# Editing a minibinder against a HAD-IIIA family hydrolase

The target is a HAD-IIIA family hydrolase from Microcoleus.

Target sequence: MTTKVLLVDLDGTIRETASGKTFINEPTDQKAIEGVQEAIEHLSDKFTIIGVTNQGGVAAGHKSLASAIEEQRITLELFPRISEIFFCPNGGESCYQVSRGNEPIEFSAPLSGDGTKISCRKPGYGMLLLASRPLAEPKDCIMIGDRQEDKDAAEAYKIQFFWASVLKNPEEWRNVK

Starting binder sequence: METEKEKAQRYYLNGKWYFEVLELGWLKKESIRRNYKIMKERYEYLKEKGYMSKELADEMLAKLEAVR

Modelled complex:
């Protein structure tokens, strides 16, 4: 069915605050970055698209877990072609899978073959693994993000990485494969 | 927007993965408890819509009850 997965970062890649504040803390304080909705619509013809975001503000006490869940649900409404969003609300011990209309599913950090934890928090790749492996092998996954931690997570998972700027240029995102 | 067939395939693969990660020890006991409702709803959806045989769906639902 689905043969390829796009793992996409959220903040600074596809969404930003509506208010101009640095961080989205109120779930409704978000908007799509200009031009990115068109890029996501196009890429969704080739990829199953899953959001992957660090939400350390939960553990830091800046927002509740419930607020972070609602925040991701609102993002799913802004981007109808994104299938699900995974977020890590802590230091990497677990992450949450948010879908439309369902309660989130919580996963613990994966273990590597030698039993060490693979952190869910980027630059760890645990969240990328949990999001993609039901659908595709790493060779059939790509990641797009705007921070070094996104690139490092993609490299650790051994998947191709593109900088978020590709989403702002039609000649670039038409060539993402 | 995801088609019904695409949603069913994703639910099927995610359910298979869920039990694999459970076997690997990648689920906290609290998470297993909280995930019960959504996993049950997904398997009931697959059964009702005919994307999974009644026999297999009932087997998976029984496994879900056993780890509850």
């Amino acid at each position: 069915m689905t043969t390829k997965v796009l793992l996409v970062d959220l903040d600074g890649t596809i969404r930003e605050t509506a208010s101009g504040k640095t961080f989205i803390n109120e779930p409704t304080d978000q908007k799509a970055i200009e031009g990115v909705q068109e890029a996501i619509e196009h890429l969704s013809d080739k990829f199953t698209i899953i959001g992957v975001t660090n939400q350390g503000g939960v553990a830091a006490g800046h927002k509740s877990l419930a607020s972070a869940i609602e925040e991701q649900r609102i993002t799913l409404e802004l981007f109808p072609r994104i299938s699900e969003i995974f977020f890590c609300p802590n230091g990497g011990e677990s992450c949450y899978q948010v879908s439309r209309g369902n309660e989130p599913i919580e996963f613990s950090a994966p273990l590597s073959g030698d039993g060490t934890k693979i952190s869910c928090r980027k630059p760890g790749y645990g969240m990328l693994l949990l999001a993609s492996r039901p659908l595709a092998e790493p060779k059939d996954c790509i990641m797009i993000g705007d921070r070094q931690e996104d690139k490092d997570a993609a490299e650790a998972y051994k998947i191709q990485f593109f900088w978020a700027s590709v989403l702002k240029n039609p000649e670039e995102w038409r060539n993402v494969k | 927007m995801e088609t019904e067939k695409e949603k069913a395939q994703r639910y099927y693969l995610n359910g298979k993965w869920y039990f694999e990660v459970l076997e690997l020890g990648w689920l906290k006991k609290e998470s297993i408890r909280r995930n019960y409702k959504i996993m049950k709803e997904r398997y009931e959806y697959l059964k009702e819509k005919g994307y999974m045989s009644k026999e297999l769906a009932d087997e998976m639902l029984a496994k879900l009850e056993a780890v509850r």

All structures and outcomes here come from computational prediction, not measurement, and real binding may differ.

## K5→Y + S31→P + I38→T

What happens when both binder helices change at once? K5, in helix 1, has no steady target contact, while in helix 2, S31 hydrogen-bonds to target E106 and I38 rests against target N102.

The combination is predicted to be deleterious. The candidate cannot be placed reliably on the target, and no single edit can be blamed.

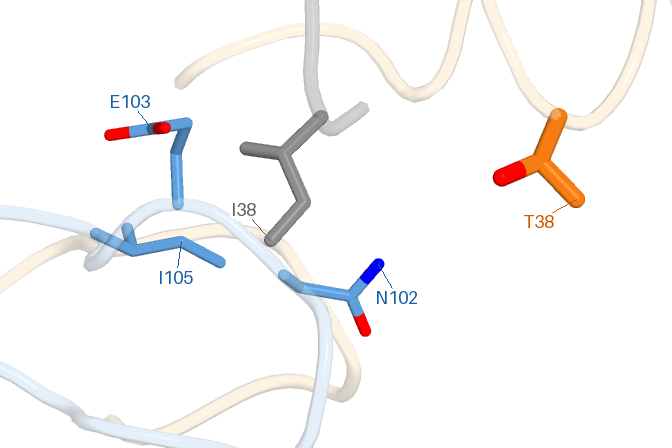
I38→T overlaid on the earlier pose, with the old side chain gray, the new one orange, and target N102, E103 and I105 blue. Here and below, any dashes link polar atoms that lie close in one sampled model; the description keeps to bonds found in a majority of the models.

## Q9→N + V21→P + I38→V

How does a proline in helix 1 fare alongside two conservative edits? Binder V21 touches target F107, I38 touches target N102, and Q9 has no regular partner.

This candidate is expected to be a weaker binder. Its pose is uncertain. Proline lacks the backbone NH that a helix relies on and may distort helix 1, though its effect is not isolated.

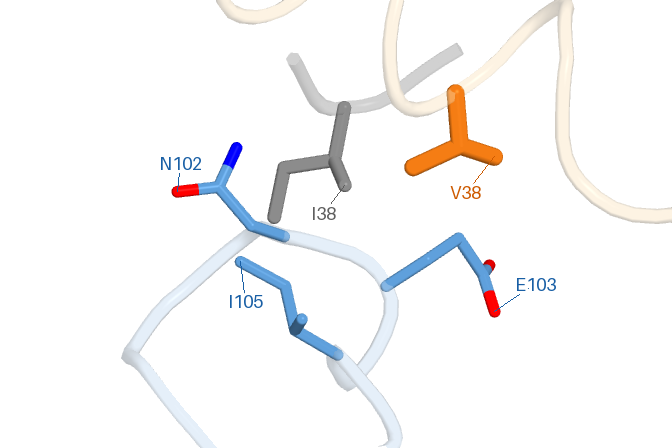
I38→V overlaid on the earlier pose, near target N102, E103 and I105.

## W17→M

Can methionine stand in for tryptophan? Binder W17, in helix 1, lies against target L129, R133 and P134.

The edit is predicted to diminish binding, so the starting design remains the current lead. No dependable pose emerges, but a thin, flexible chain probably covers this largely nonpolar patch less well than a broad ring.

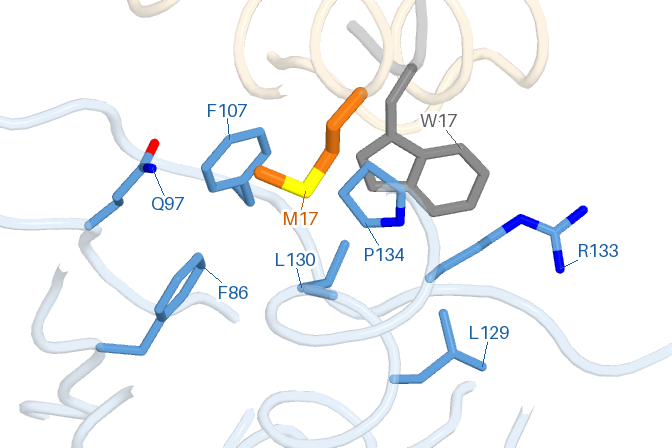
W17→M with target F107, L129, L130, R133 and P134.

## Y43→F

Does removing a hydroxyl matter at binder Y43, a helix 2 residue with no steady target contact?

It is predicted to boost binding greatly, and this candidate becomes the current lead. F43 makes no lasting contact either, so its contacts do not explain the gain. An effect on the binder's own packing is one possibility.

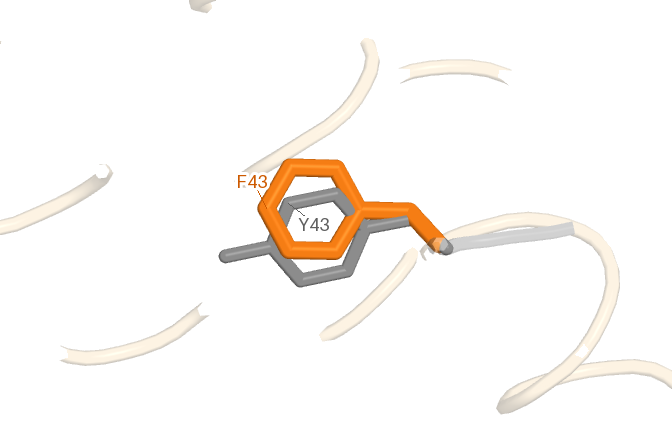
Y43→F, with the old binder overlaid on the new pose and no target residue close enough to draw.

## S31→P

What does this helix 2 proline do as a single edit? In the current lead, S31 only grazes target I105 and E106.

The edit is predicted to be highly beneficial and is carried forward with F43. P31 sits against target I105. Elsewhere, binder E6 gains a salt bridge to target R81 and Q9 a hydrogen bond to target T3. Binder W17 picks up target L130, while W26 lets go of target L129 and L130. Proline may suit this spot because it offers a nonpolar ring and stiffens the backbone early in the helix.

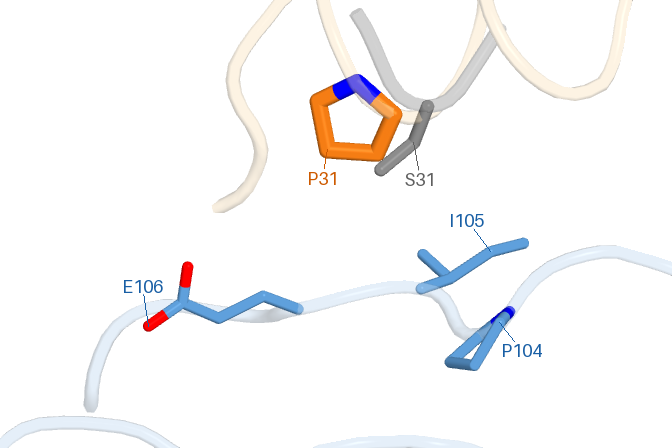
S31→P beside target P104, I105 and E106.

## N14→K + G25→S + W26→R

Is there room for more positive charge? Binder N14, in helix 1, hydrogen-bonds to target E84. In the binder's loop, G25 brushes target S108, while W26 pairs backbones with S108 and leans on target P110 and L111.

A much weaker binder is expected. The model finds no convincing placement. Trading the loop's aromatic ring for a charge beside nonpolar residues is a plausible contributor.

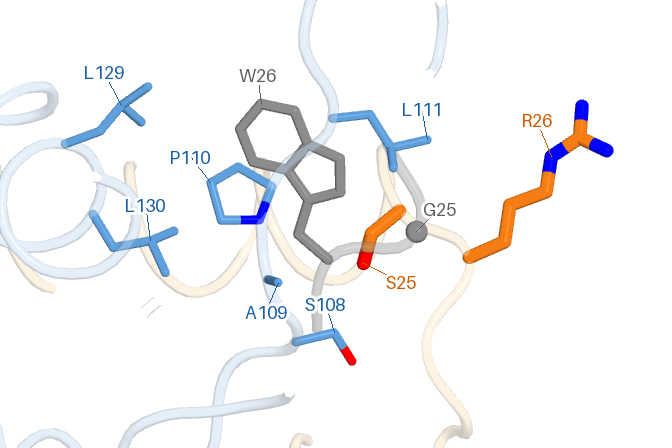
W26→R + G25→S overlaid on the earlier pose, near target S108, P110 and L111.

## P31→N

Would asparagine serve where binder P31 meets target I105?

The swap is predicted to be strongly deleterious. N31 still touches I105, but the pose shifts: binder R10 stops resting on target E84 and approaches the like-charged target R100. Touching I105 seems insufficient, which suggests that proline's rigidity is what serine and asparagine lack.

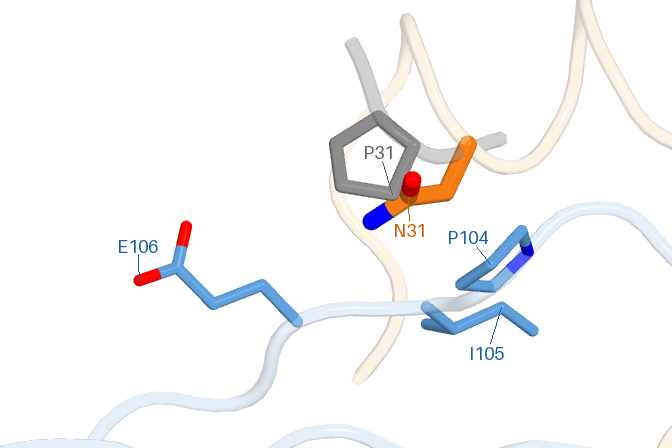
P31→N beside target P104, I105 and E106.

## W17→M + N35→Y + I38→Q

What if helix 1 gives up a ring and helix 2 gains one? Binder W17 covers target L130, R133 and P134 and hydrogen-bonds to the L130 backbone. Binder N35 bonds to the backbone of target E103, and I38 contacts target G101 and N102.

Together the edits are predicted to diminish binding sharply. The pose is unresolved. The result agrees with W17→M alone, although the other edits may add to the loss.

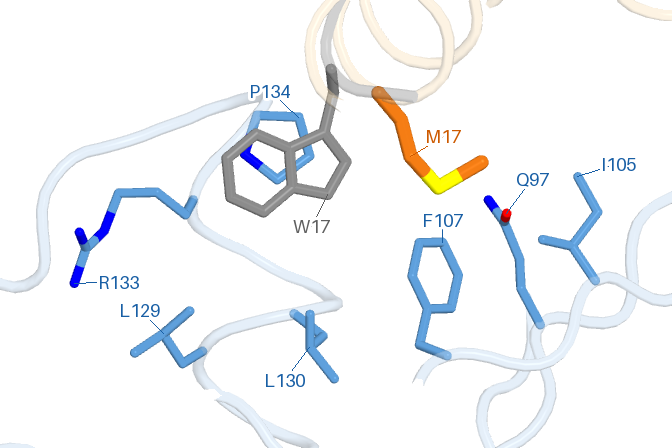
W17→M overlaid on the earlier pose, near target L129, L130, R133 and P134.

## M1→F + G25→L + W26→V

Do different hydrophobic residues suit the binder's tip and loop? Binder M1 makes a backbone hydrogen bond to target R81. G25 skims target S108, and W26 engages target S108, P110 and L111.

This candidate is expected to be a far weaker binder. It has no trustworthy pose. Valine may be too small to replace tryptophan, or the loop may need glycine's flexibility.

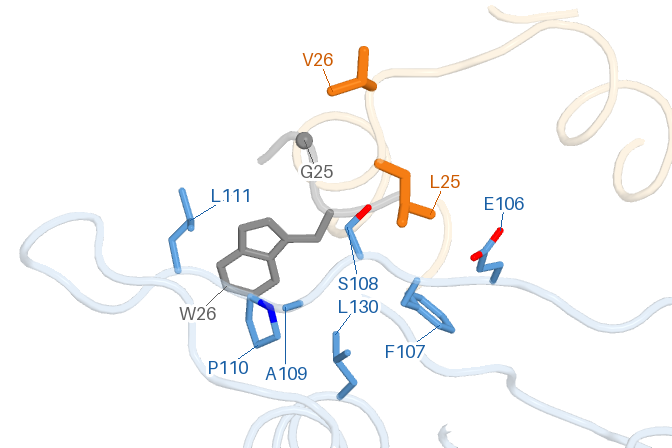
W26→V + G25→L overlaid on the earlier pose, near target S108, P110 and L111.

## I38→S

Could a small polar residue replace binder I38 against the target's G101 and N102 loop?

Serine is predicted to be deleterious. It keeps no steady target contact, and the binder adopts a different pose, perhaps because some bulk here helps seat helix 2.

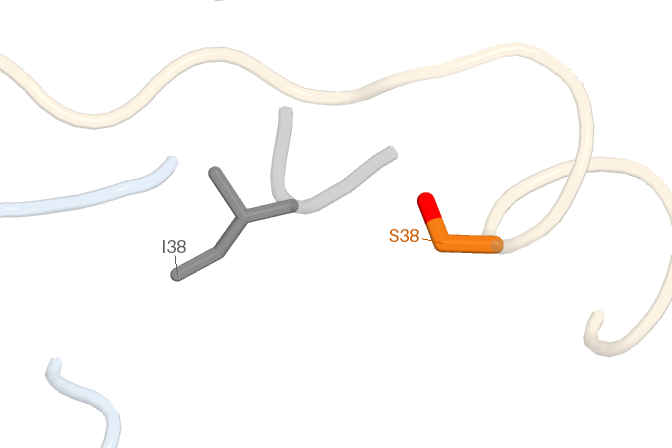
I38→S, with the old binder overlaid on the new pose and no target residue close enough to draw.

## R42→Q

How about removing the charge of binder R42, which lightly touches target R100 and N102 from helix 2?

The edit is predicted to be neutral and is not kept. Q42 hydrogen-bonds to target N102, while binder I38 loses target G101, so gain and loss may cancel.

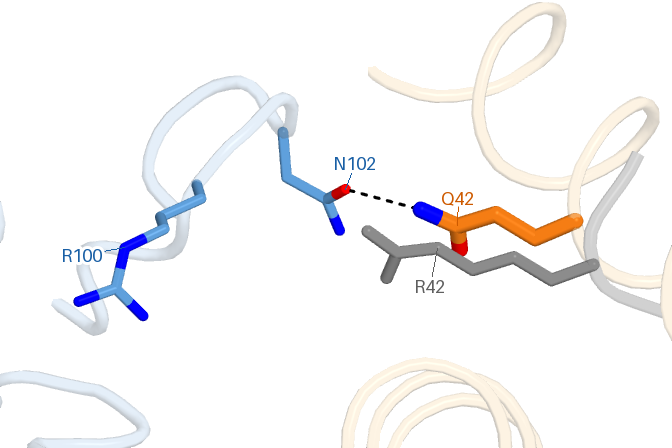
R42→Q beside target R100 and N102.

## M1→G + N14→Q + I38→T

What comes of shortening two side chains and lengthening another? Binder M1 has its backbone bond to target R81, N14 bonds to target E84, and I38 rests on target G101 and N102.

The result is expected to be a stronger binder, and all three edits enter the current lead. G1 makes backbone hydrogen bonds to target S44 and D45, Q14 keeps the E84 bond, and T38 only brushes G101 and N102.

Binder R10 now lies along target S83 and L135 rather than E84, though it keeps its salt bridge to E84. Binder E6 trades target R81 for target M1, and Q9 loses target T3. Helix 1 may be seated better, but no edit can take the credit alone.

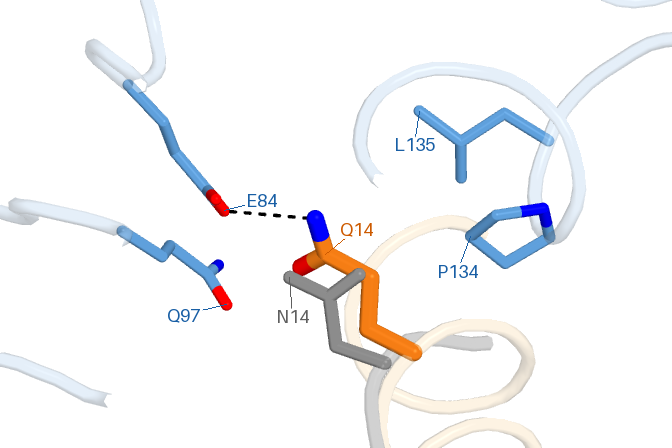
N14→Q with target E84, Q97, P134 and L135.

## W26→F

Will a smaller aromatic ring do for binder W26, which bonds to the backbone of target S108 and covers P110 and L111?

Phenylalanine is predicted to diminish binding greatly. F26 touches target P110, L129 and L130 but gives up L111 and the S108 bond, and binder W17 loses target L129. The larger ring probably holds the loop where the backbones can pair.

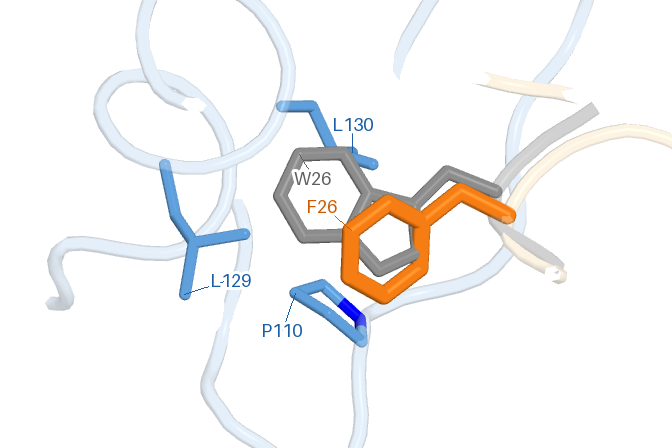
W26→F near target P110, L129 and L130, with the old binder overlaid on the new pose.

## Y18→T

Can threonine supply the hydroxyl at binder Y18? This helix 1 tyrosine hydrogen-bonds to target Q97 and nestles against Q97, I105 and F107.

The edit is predicted to be highly deleterious. T18 has no stable target contact, and the pose shifts, costing binder G1 its hydrogen bonds and R10 its salt bridge. Threonine is likely too short to reach tyrosine's partners.

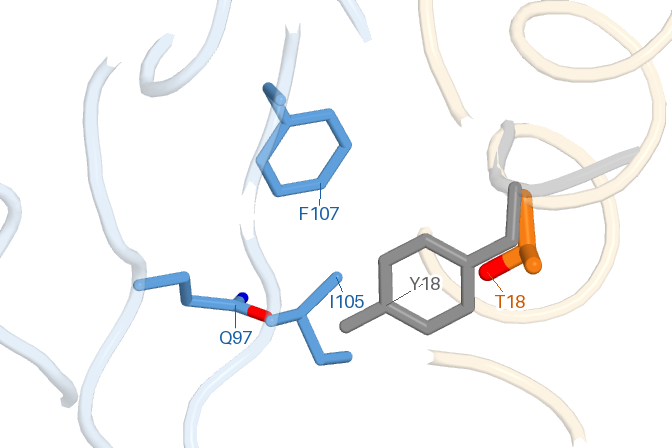
Y18→T with target Q97, I105 and F107.

## E6→K + Q14→Y + R42→I

How does the binder take a charge reversal, an added ring and a nonpolar swap? Its E6 touches target M1, Q14 bonds to target E84, and R42 grazes target N102.

The candidate is expected to be a much weaker binder. Without a reliable pose the cause is unclear, though tyrosine could crowd the space by target E84.

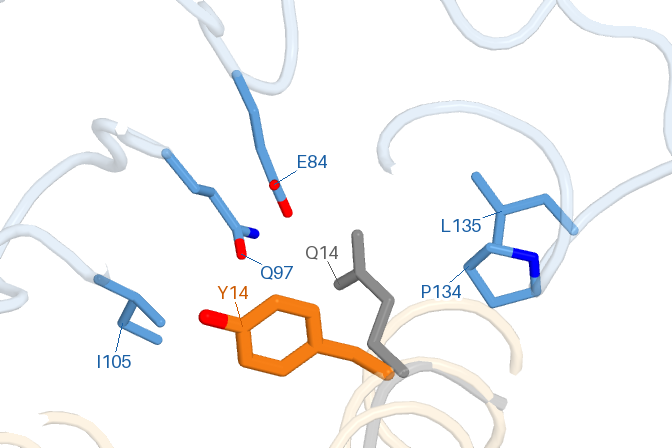
Q14→Y overlaid on the earlier pose, near target E84, Q97, P134 and L135.

## W17→V + R34→L + R42→Q

What follows from replacing a tryptophan and two arginines? Binder W17 spans target L129, L130, R133 and P134. In helix 2, R34 leans on target E103 and R42 just reaches target N102.

The set is predicted to diminish binding severely, leaving the current lead unchanged. No clear pose results. Valine has neither tryptophan's surface nor its side-chain hydrogen-bond donor, which may account for part of the loss.

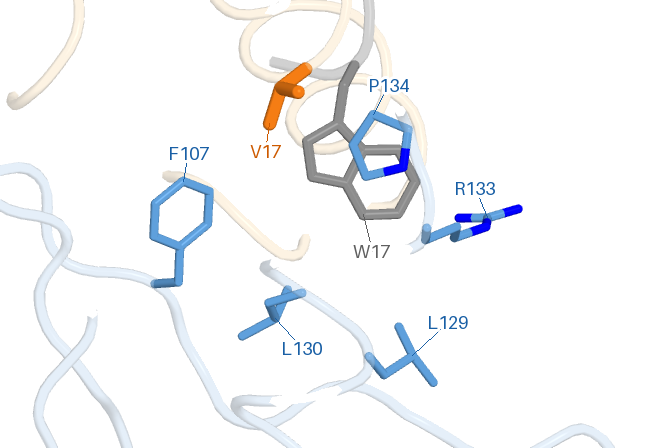
W17→V with target F107, L129, L130, R133 and P134.

## The final design and what this target wants

The best design carries M1→G + N14→Q + S31→P + I38→T + Y43→F. It is expected to be a far stronger binder than the start, and its interface is modelled with confidence.

Final binder sequence: GETEKEKAQRYYLQGKWYFEVLELGWLKKEPIRRNYKTMKERFEYLKEKGYMSKELADEMLAKLEAVR

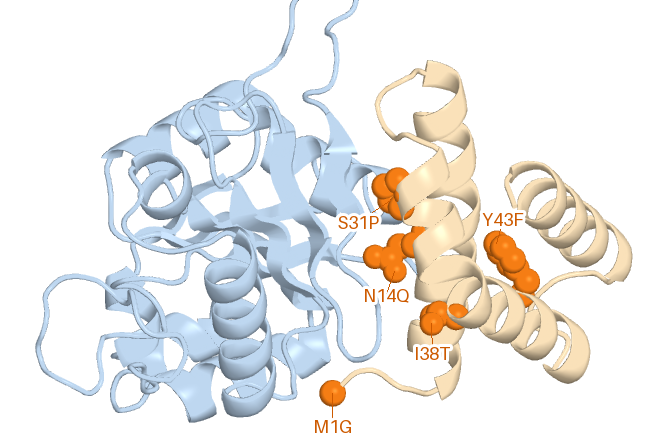
The final complex, with the target pale blue, the binder pale orange and side chains that differ from the start as orange spheres.

The predictions favor three large aromatics on the binder, each combining nonpolar contact with a hydrogen bond. W17 covers target L129, L130, R133 and P134, Y18 meets target Q97, I105 and F107, and W26 lies on target P110 and L111 while pairing backbones with S108. Binder V21 and L27 add hydrophobic cover for target F107.

Around this core, the favored design has a rigid P31 against target I105 and phenylalanine at binder position 43, outside the direct contacts. Target E84 is met by a positive R10 and an amide at position 14, and the backbone of target E103 by binder N35.

The predictions argue against shrinking any of the three aromatics, even W26 to another ring, and against asparagine at 31 or serine at 38. Lysine or tyrosine at 14, proline at 21 and replacements for G25 are also suspect, though they appear only alongside other edits.